# Fitting a nanobody to the helices of a CHCH domain protein

The site on this flowering-plant CHCH domain-containing protein posed a problem of mixed chemistry. Its helices and neighboring loop set aliphatic and aromatic side chains beside charged ones, so a binder had to cover nonpolar surface without stranding polar groups. All structures and binding effects described here came from computation rather than measurement.

Target sequence: MGNTVDAAGNPIPTSAVLMAASKHIATRCRDENVAFLKCKKDDPNPEKCLDKGHQVTRCVLSLLKDLHQRCTKEMDAYAGCMYYHTNEFELCRKEQKEFEKACPL

Starting nanobody: EVQLVESGGGLVQAGGSLRLSCAASGRTLGIATLGWFRQAPGKERTFVARISVFVGFTYYADSVKGRFTISRDNAKNTVYLQMNSLKPEDTAIYYCAARDFRRTTDEYDYWGQGTQVTVSS

Here is the predicted structure of the unmutated complex.
Amino acid sequence: MGNTVDAAGNPIPTSAVLMAASKHIATRCRDENVAFLKCKKDDPNPEKCLDKGHQVTRCVLSLLKDLHQRCTKEMDAYAGCMYYHTNEFELCRKEQKEFEKACPL
Amino acid sequence: EVQLVESGGGLVQAGGSLRLSCAASGRTLGIATLGWFRQAPGKERTFVARISVFVGFTYYADSVKGRFTISRDNAKNTVYLQMNSLKPEDTAIYYCAARDFRRTTDEYDYWGQGTQVTVSS
Repeated sequence: MGNTVDAAGNPIPTSAVLMAASKHIATRCRDENVAFLKCKKDDPNPEKCLDKGHQVTRCVLSLLKDLHQRCTKEMDAYAGCMYYHTNEFELCRKEQKEFEKACPL
Repeated sequence: EVQLVESGGGLVQAGGSLRLSCAASGRTLGIATLGWFRQAPGKERTFVARISVFVGFTYYADSVKGRFTISRDNAKNTVYLQMNSLKPEDTAIYYCAARDFRRTTDEYDYWGQGTQVTVSS
């Protein structure tokens, strides 16, 4: 099997990379996240919010690609550290600082 | 340590296809990047393609875009290079390489022995 992709052929990011970029995602995809969370709060049926969920996914993937193009080594180092240490933030503070320095929020 | 073993090279006519495989073994947990490089006779080793393990993005040299596809099987620690529409100028020894996430430079930490690809006209 090759890499896992979604229906549009985009890569599915690991939890480590999502955690490493979580501040950037919260900042840059705020409107999409807010719209999705509001939809889920208003309607408990998960199928009712699929469109909002897809909007979040597109924003996150676009952001991750931008970050990786601009801060390749710093992003790989931080995400790799998080993956290696199973998302233990305290073990990856140096990598976090270098990533946020190279790619500010 | 990480060991990389390439396979799938050979002789093919121009316009043909080959699929290279690179099996990674050993302490592979920290590998952030897997890539393919090639070295034609008398020339320097050049970048062909790479895949970022943690984010899944792929990158290609301009000379192979649209013809080559890199992919990875995470369960088998194997990376592939599908080479289509091969040209004589693709003739080279192809090397698999891996970079650890702790590497602070653009250098790759581990290299395979290489597999020969020869494209005849």

Residues are numbered sequentially along each chain, without an antibody numbering scheme. Every edit was made in the binder, and each mutant was built from and compared with the working design, the best one so far.

At the start, the binder's CDR2 loop laid F54 on target G80 and Y83, V55 on V17 and H68, and F57 on P11, L64, K65 and H68. Binder S52 and R99 made polar contacts with target D76, while F101 in CDR3 covered A77, G80, C81 and Y84.

## 1. G30D, V55L, F57N, R102D

In a word, the prediction for G30D, V55L, F57N and R102D was worse, and by a wide margin. No reliable pose emerged. Binder G30 and R102 had held no lasting contacts, so the likelier causes lay in CDR2, where a small amide replaced the ring covering target L64 and K65, and leucine altered the fit against V17.

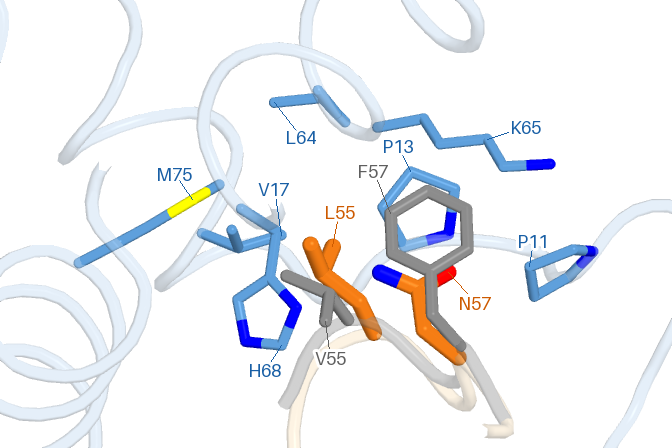
V55L and F57N overlaid on the earlier pose near target V17, L64, K65 and H68, with old side chains gray, new ones orange and target residues blue. Each close-up shows one of several predicted models, with close polar atoms joined by dashes; the text follows the consensus of the predictions, so the two can differ.

## 2. R50H, F54Y

For R50H and F54Y, the predicted outcome was essentially unchanged affinity, and neither edit was kept. Binder R50 had only grazed target T72, and histidine found no regular partner. Y54 still lay on target G80 and Y83, although the backbone hydrogen bond to T14 disappeared. Keeping a six-membered ring probably preserved the fit.

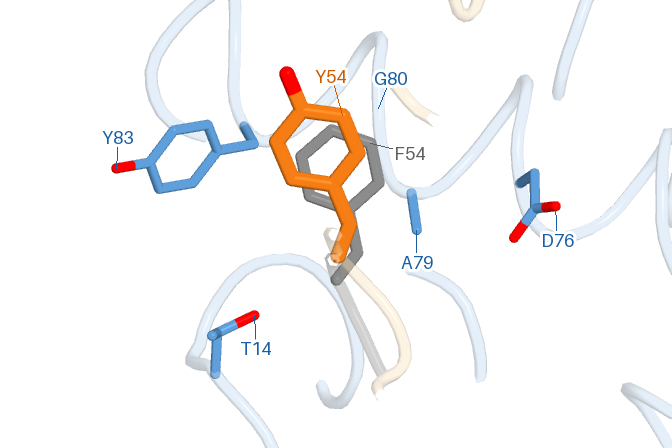
F54Y beside target T14, G80 and Y83.

## 3. S52D, F57M, R102Y

Carrying S52D, F57M and R102Y, the binder was predicted to bind far more weakly than the working design, and its placement became uncertain. Binder S52 had hydrogen-bonded to target D76, which an aspartate would be expected to repel. Methionine also removed the flat aromatic face at binder position 57.

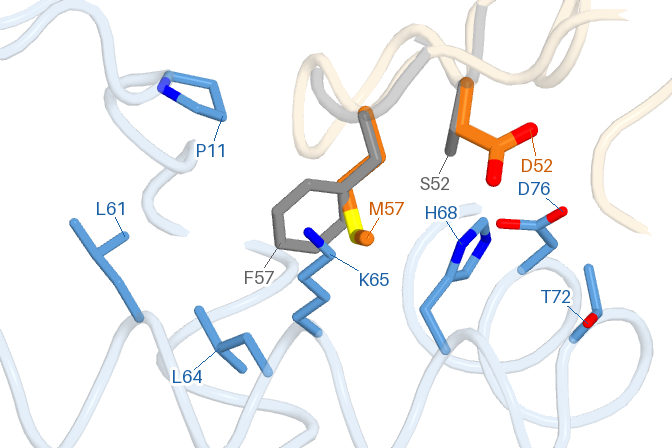
F57M and S52D overlaid on the earlier pose near target L64, K65, H68 and D76.

## 4. S52L, R102Q

The short verdict on S52L and R102Q was a much poorer predicted binder. No dependable pose was found. Leucine could not replace serine's hydrogen bond and may have crowded the carboxylate of target D76. Binder R102 had no regular partner, but an indirect effect of changing it remained possible.

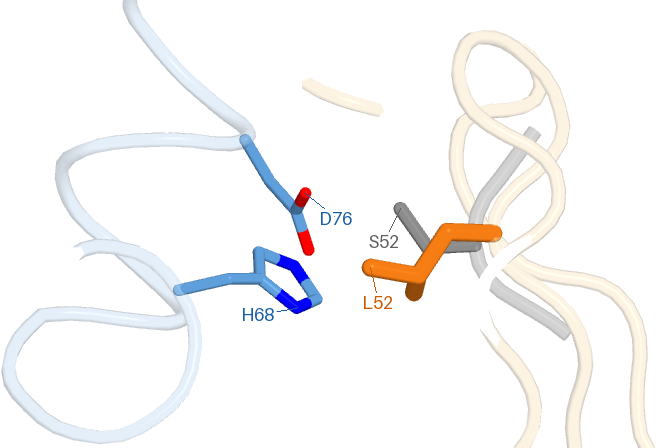
S52L overlaid on the earlier pose near target H68 and D76.

## 5. R50L, F54A

With R50L and F54A, the prediction was a large loss of affinity. The binder had no settled position. Unlike the tyrosine in mutant 2, alanine left only a methyl group to cover target G80 and Y83. That was a plausible cause, though leucine at binder position 50 was not tested separately.

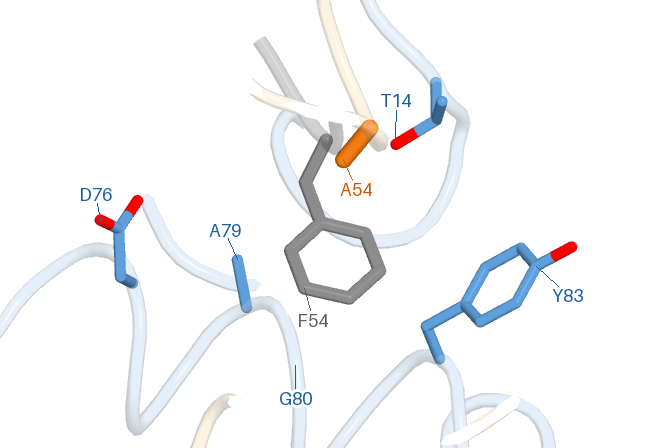
F54A overlaid on the earlier pose near target T14, G80 and Y83.

## 6. L29F, G30D, S52G

Bearing L29F, G30D and S52G, the binder was expected to bind less well than the working design. Its pose was unreliable. In CDR1, a bulkier ring replaced the leucine resting on target Y83 and Y84, while glycine in CDR2 removed the hydroxyl serving D76. Either could have mattered, as could the added charge.

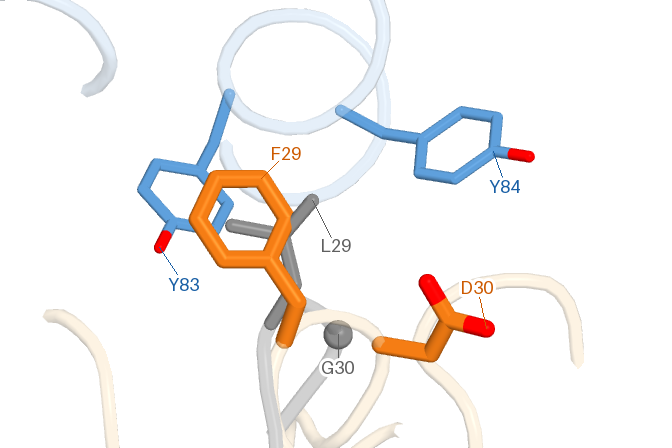
L29F and G30D near target Y83 and Y84.

## 7. I31P, A32S, G56Y, T104R

Summed up in a word, I31P, A32S, G56Y and T104R were predicted to be better, and this mutant became the working design. Binder G56 had merely brushed the target's N-terminal loop, whereas Y56 lay against T4 and T14. Binder P31 reached target Y83, R104 made a backbone hydrogen bond to K73, and F54 gained a main-chain bond with T14.

These gains apparently outweighed the contacts lost between binder position 32 and target D76, L29 and Y84, and F101 and both A77 and C81. No single edit could be credited.

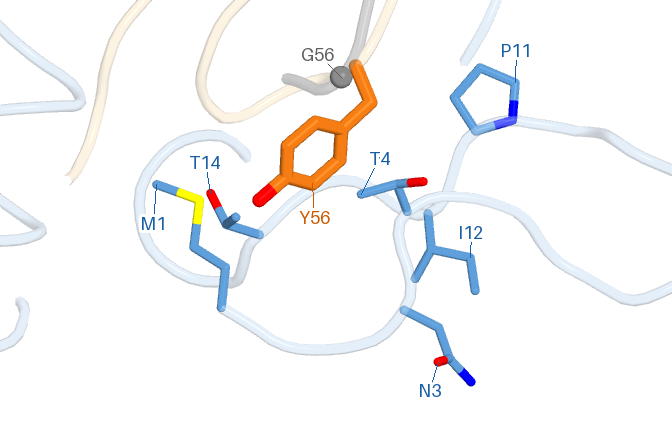
G56Y beside target N3, T4, P11 and T14.

## 8. V55A, Y56R

For V55A and Y56R, the computed outcome was a steep fall in affinity. No trustworthy pose remained. Alanine offered less surface to target V17 and H68, and arginine replaced the ring on T4 and T14 with a flexible, charged chain. Both edits probably thinned the packing of CDR2.

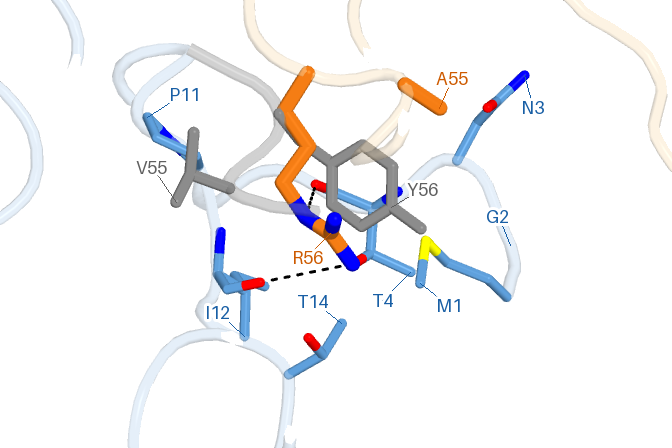
Y56R and V55A near target T4, P11 and T14.

## 9. Y56F, F57I

Carrying Y56F and F57I, the binder was predicted to bind worse than the working design, with no clear pose. The first edit removed a hydroxyl near target T4 and T14, and the second put a branched chain against P11, L64 and K65. Alongside mutants 1 and 3, this suggested that binder position 57 needed a ring.

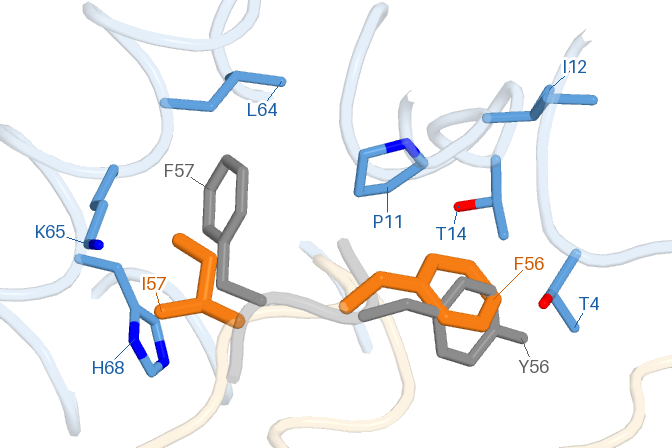
Y56F and F57I near target T4, T14, L64 and K65.

## 10. V55Y, F57W, F101Y

The one-word forecast for V55Y, F57W and F101Y was better, and all were carried forward. Binder Y55 kept valine's contacts with target V17 and H68, extended to M75 and hydrogen-bonded to D76, suiting a patch both greasy and charged. W57 covered target L64, K65 and H68, leaving P11. Y101 spanned A77, G80, C81 and Y84, where F101 had by then touched only G80.

Binder P31 exchanged packing on target Y83 for a backbone hydrogen bond to Y84, while V53 reached Y83 and F54 reached Y84. Binder Y56 lost target T4, and Y59 lost its hydrogen bond to H68. Broader aromatic coverage probably explained the net gain.

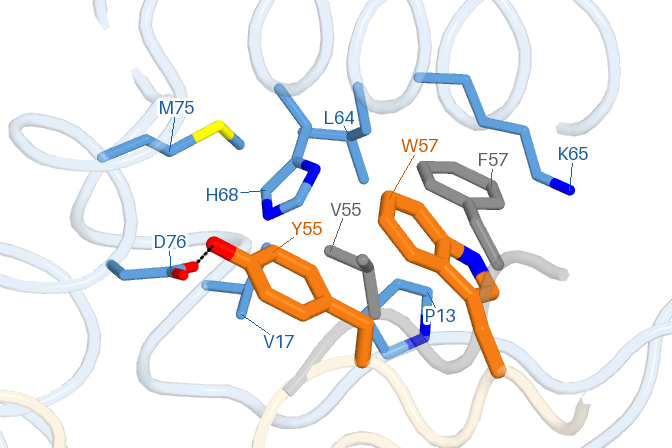
V55Y and F57W among target V17, L64, K65, H68, M75 and D76.

## 11. V53A, Y101H

With V53A and Y101H, the predicted result was a large drop in affinity. The binder could not be placed reliably. Alanine shortened a side chain resting on target Y83, and the smaller, more polar histidine probably covered the surface from A77 to Y84 poorly.

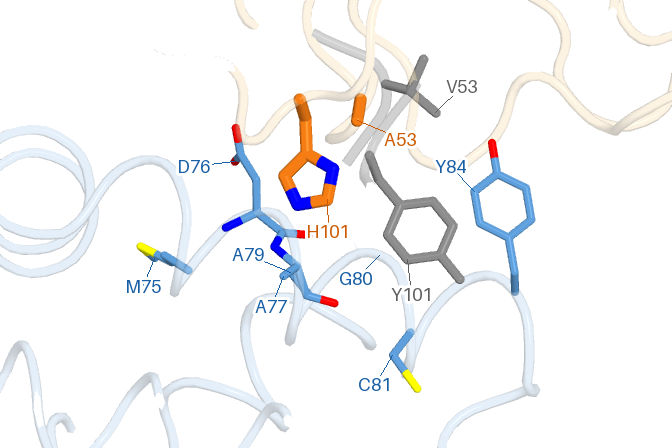
Y101H and V53A overlaid on the earlier pose near target A77, G80, C81 and Y84.

## 12. S52K, R103S

Bearing S52K and R103S, the binder was predicted to bind far better, and it became the working design. Binder S52 had by now lost its hold on the target. Lysine laid its chain along target H68 and formed a salt bridge with D76, supplying reach and charge that aspartate, leucine and glycine had lacked.

Binder F54 added contacts with target V17 and D76, S32 touched D76, and V53 left Y83. Binder S103 only skimmed target K73, so lysine seemed the likelier contributor, although it was never tested alone.

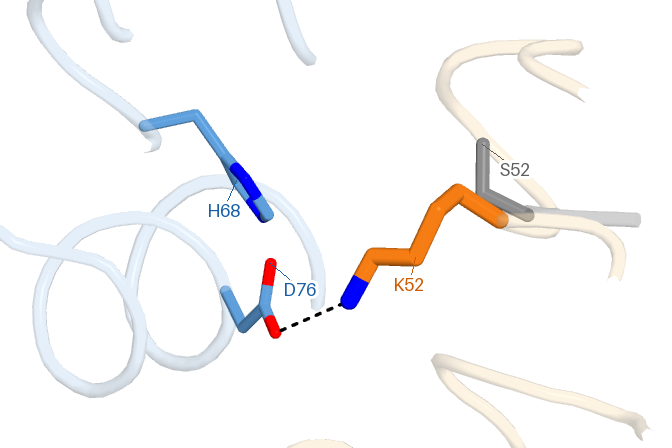
S52K beside target H68 and D76.

## 13. F54N, Y55P

Put briefly, F54N and Y55P were predicted to be much worse. No credible pose resulted. The edits removed adjacent rings that together covered target V17, H68, M75, D76, A79, G80, Y83 and Y84. Proline may also have distorted the backbone beside binder F54's hydrogen bonds to target T14.

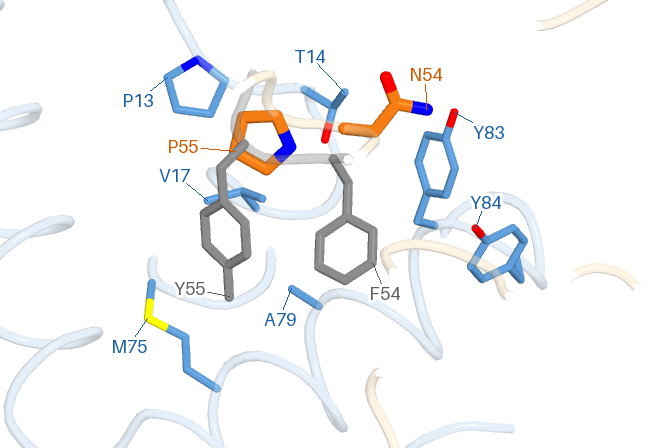
F54N and Y55P overlaid on the earlier pose near target T14, V17, M75 and Y83.

## 14. P31Y, F54L, Y55F, Y56R

For P31Y, F54L, Y55F and Y56R, the modelled outcome was a severe loss of affinity. Binder L54 kept the backbone bonds to target T14 but packed against only A79 and Y83. F55 retained tyrosine's packing without its hydrogen bond to D76. Y31 lost the bond to Y84, and R56 traded packing on N3, P11 and T14 for a hydrogen bond to the I12 backbone. These losses probably accumulated.

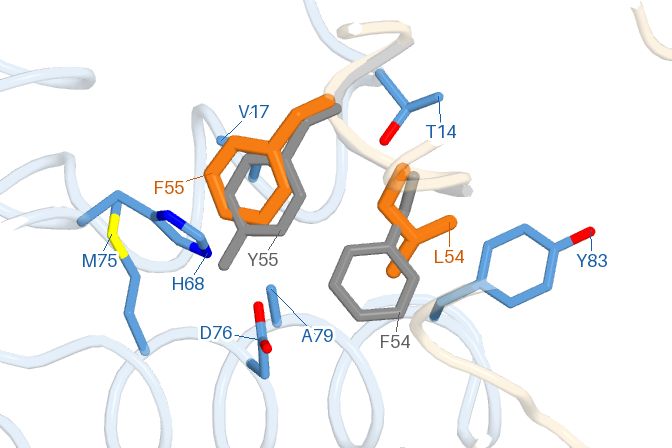
F54L and Y55F near target T14, V17, D76, A79 and Y83.

## 15. F54L, Y55F, Y59W

Carrying F54L, Y55F and Y59W, the binder was predicted to bind far worse than the working design. L54 and F55 shed the same contacts as before. Binder W59 found no partner where tyrosine had grazed target K65, and P31 lost its bond to Y84, though R104 gained a backbone bond to K73. The repeated result implicated the shared pair of edits without separating them.

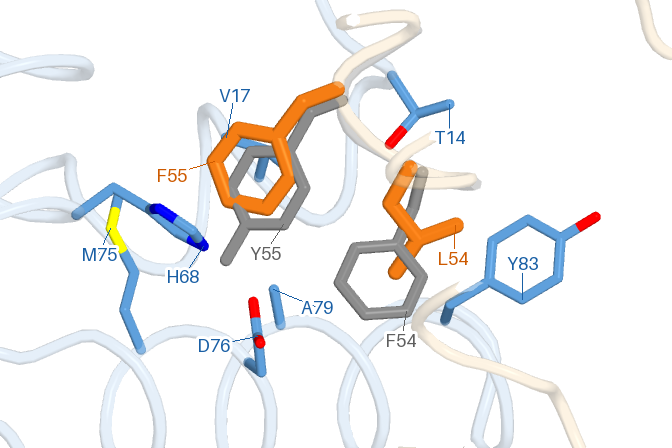
F54L and Y55F among target V17, H68, M75, D76 and Y83.

## 16. P31K, F54W, Y101F, T105I

The summary for P31K, F54W, Y101F and T105I was far weaker predicted binding. The pose was unresolved. Tryptophan may have been too large for the space between target V17 and Y83, and lysine may have loosened the CDR1 backbone that bonded to Y84. Phenylalanine had been tolerated at binder position 101 earlier, and T105 had only brushed target K73.

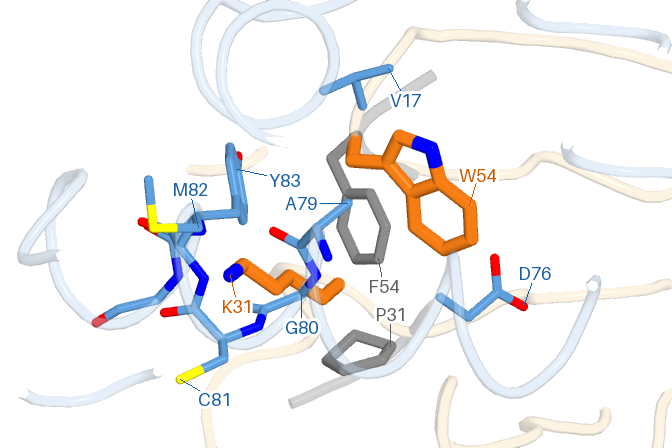
F54W and P31K overlaid on the earlier pose near target V17, G80, Y83 and Y84.

## What this target wanted

The best design was mutant 12, predicted to bind far better than the start and with a well-defined interface. It carried I31P, A32S, S52K, V55Y, G56Y, F57W, F101Y, R103S and T104R.

Final nanobody: EVQLVESGGGLVQAGGSLRLSCAASGRTLGPSTLGWFRQAPGKERTFVARIKVFYYWTYYADSVKGRFTISRDNAKNTVYLQMNSLKPEDTAIYYCAARDYRSRTDEYDYWGQGTQVTVSS

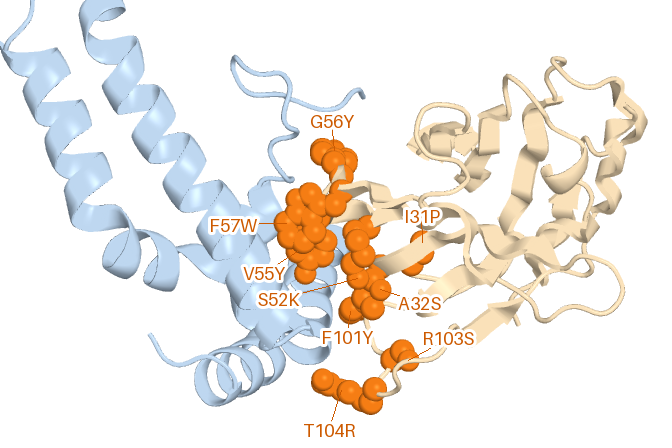
The whole final complex, with the target pale blue, the binder pale orange and side chains that differ from the start as orange spheres.

The predictions favored a run of aromatic side chains in CDR2. Binder position 54 suited a phenylalanine-sized ring over target G80 and Y83, with its backbone bonded to T14. Position 55 suited tyrosine, packing on V17, H68 and M75 while hydrogen-bonding to D76. Y56 covered the target's N-terminal loop, and W57 covered L64, K65 and H68. Outside CDR2, binder Y101 lay across target A77, G80, C81 and Y84, and P31 made a backbone bond to Y84.

They also favored complementary charge, with binder K52 and R99 meeting target D76, R104 meeting E98, and D106 meeting K73. They disfavored mutants that put an acidic or purely nonpolar residue at binder position 52, replaced the rings with non-aromatic side chains, enlarged F54 to tryptophan or removed the hydroxyl of Y55. Since edits always came in groups, each preference remained an inference.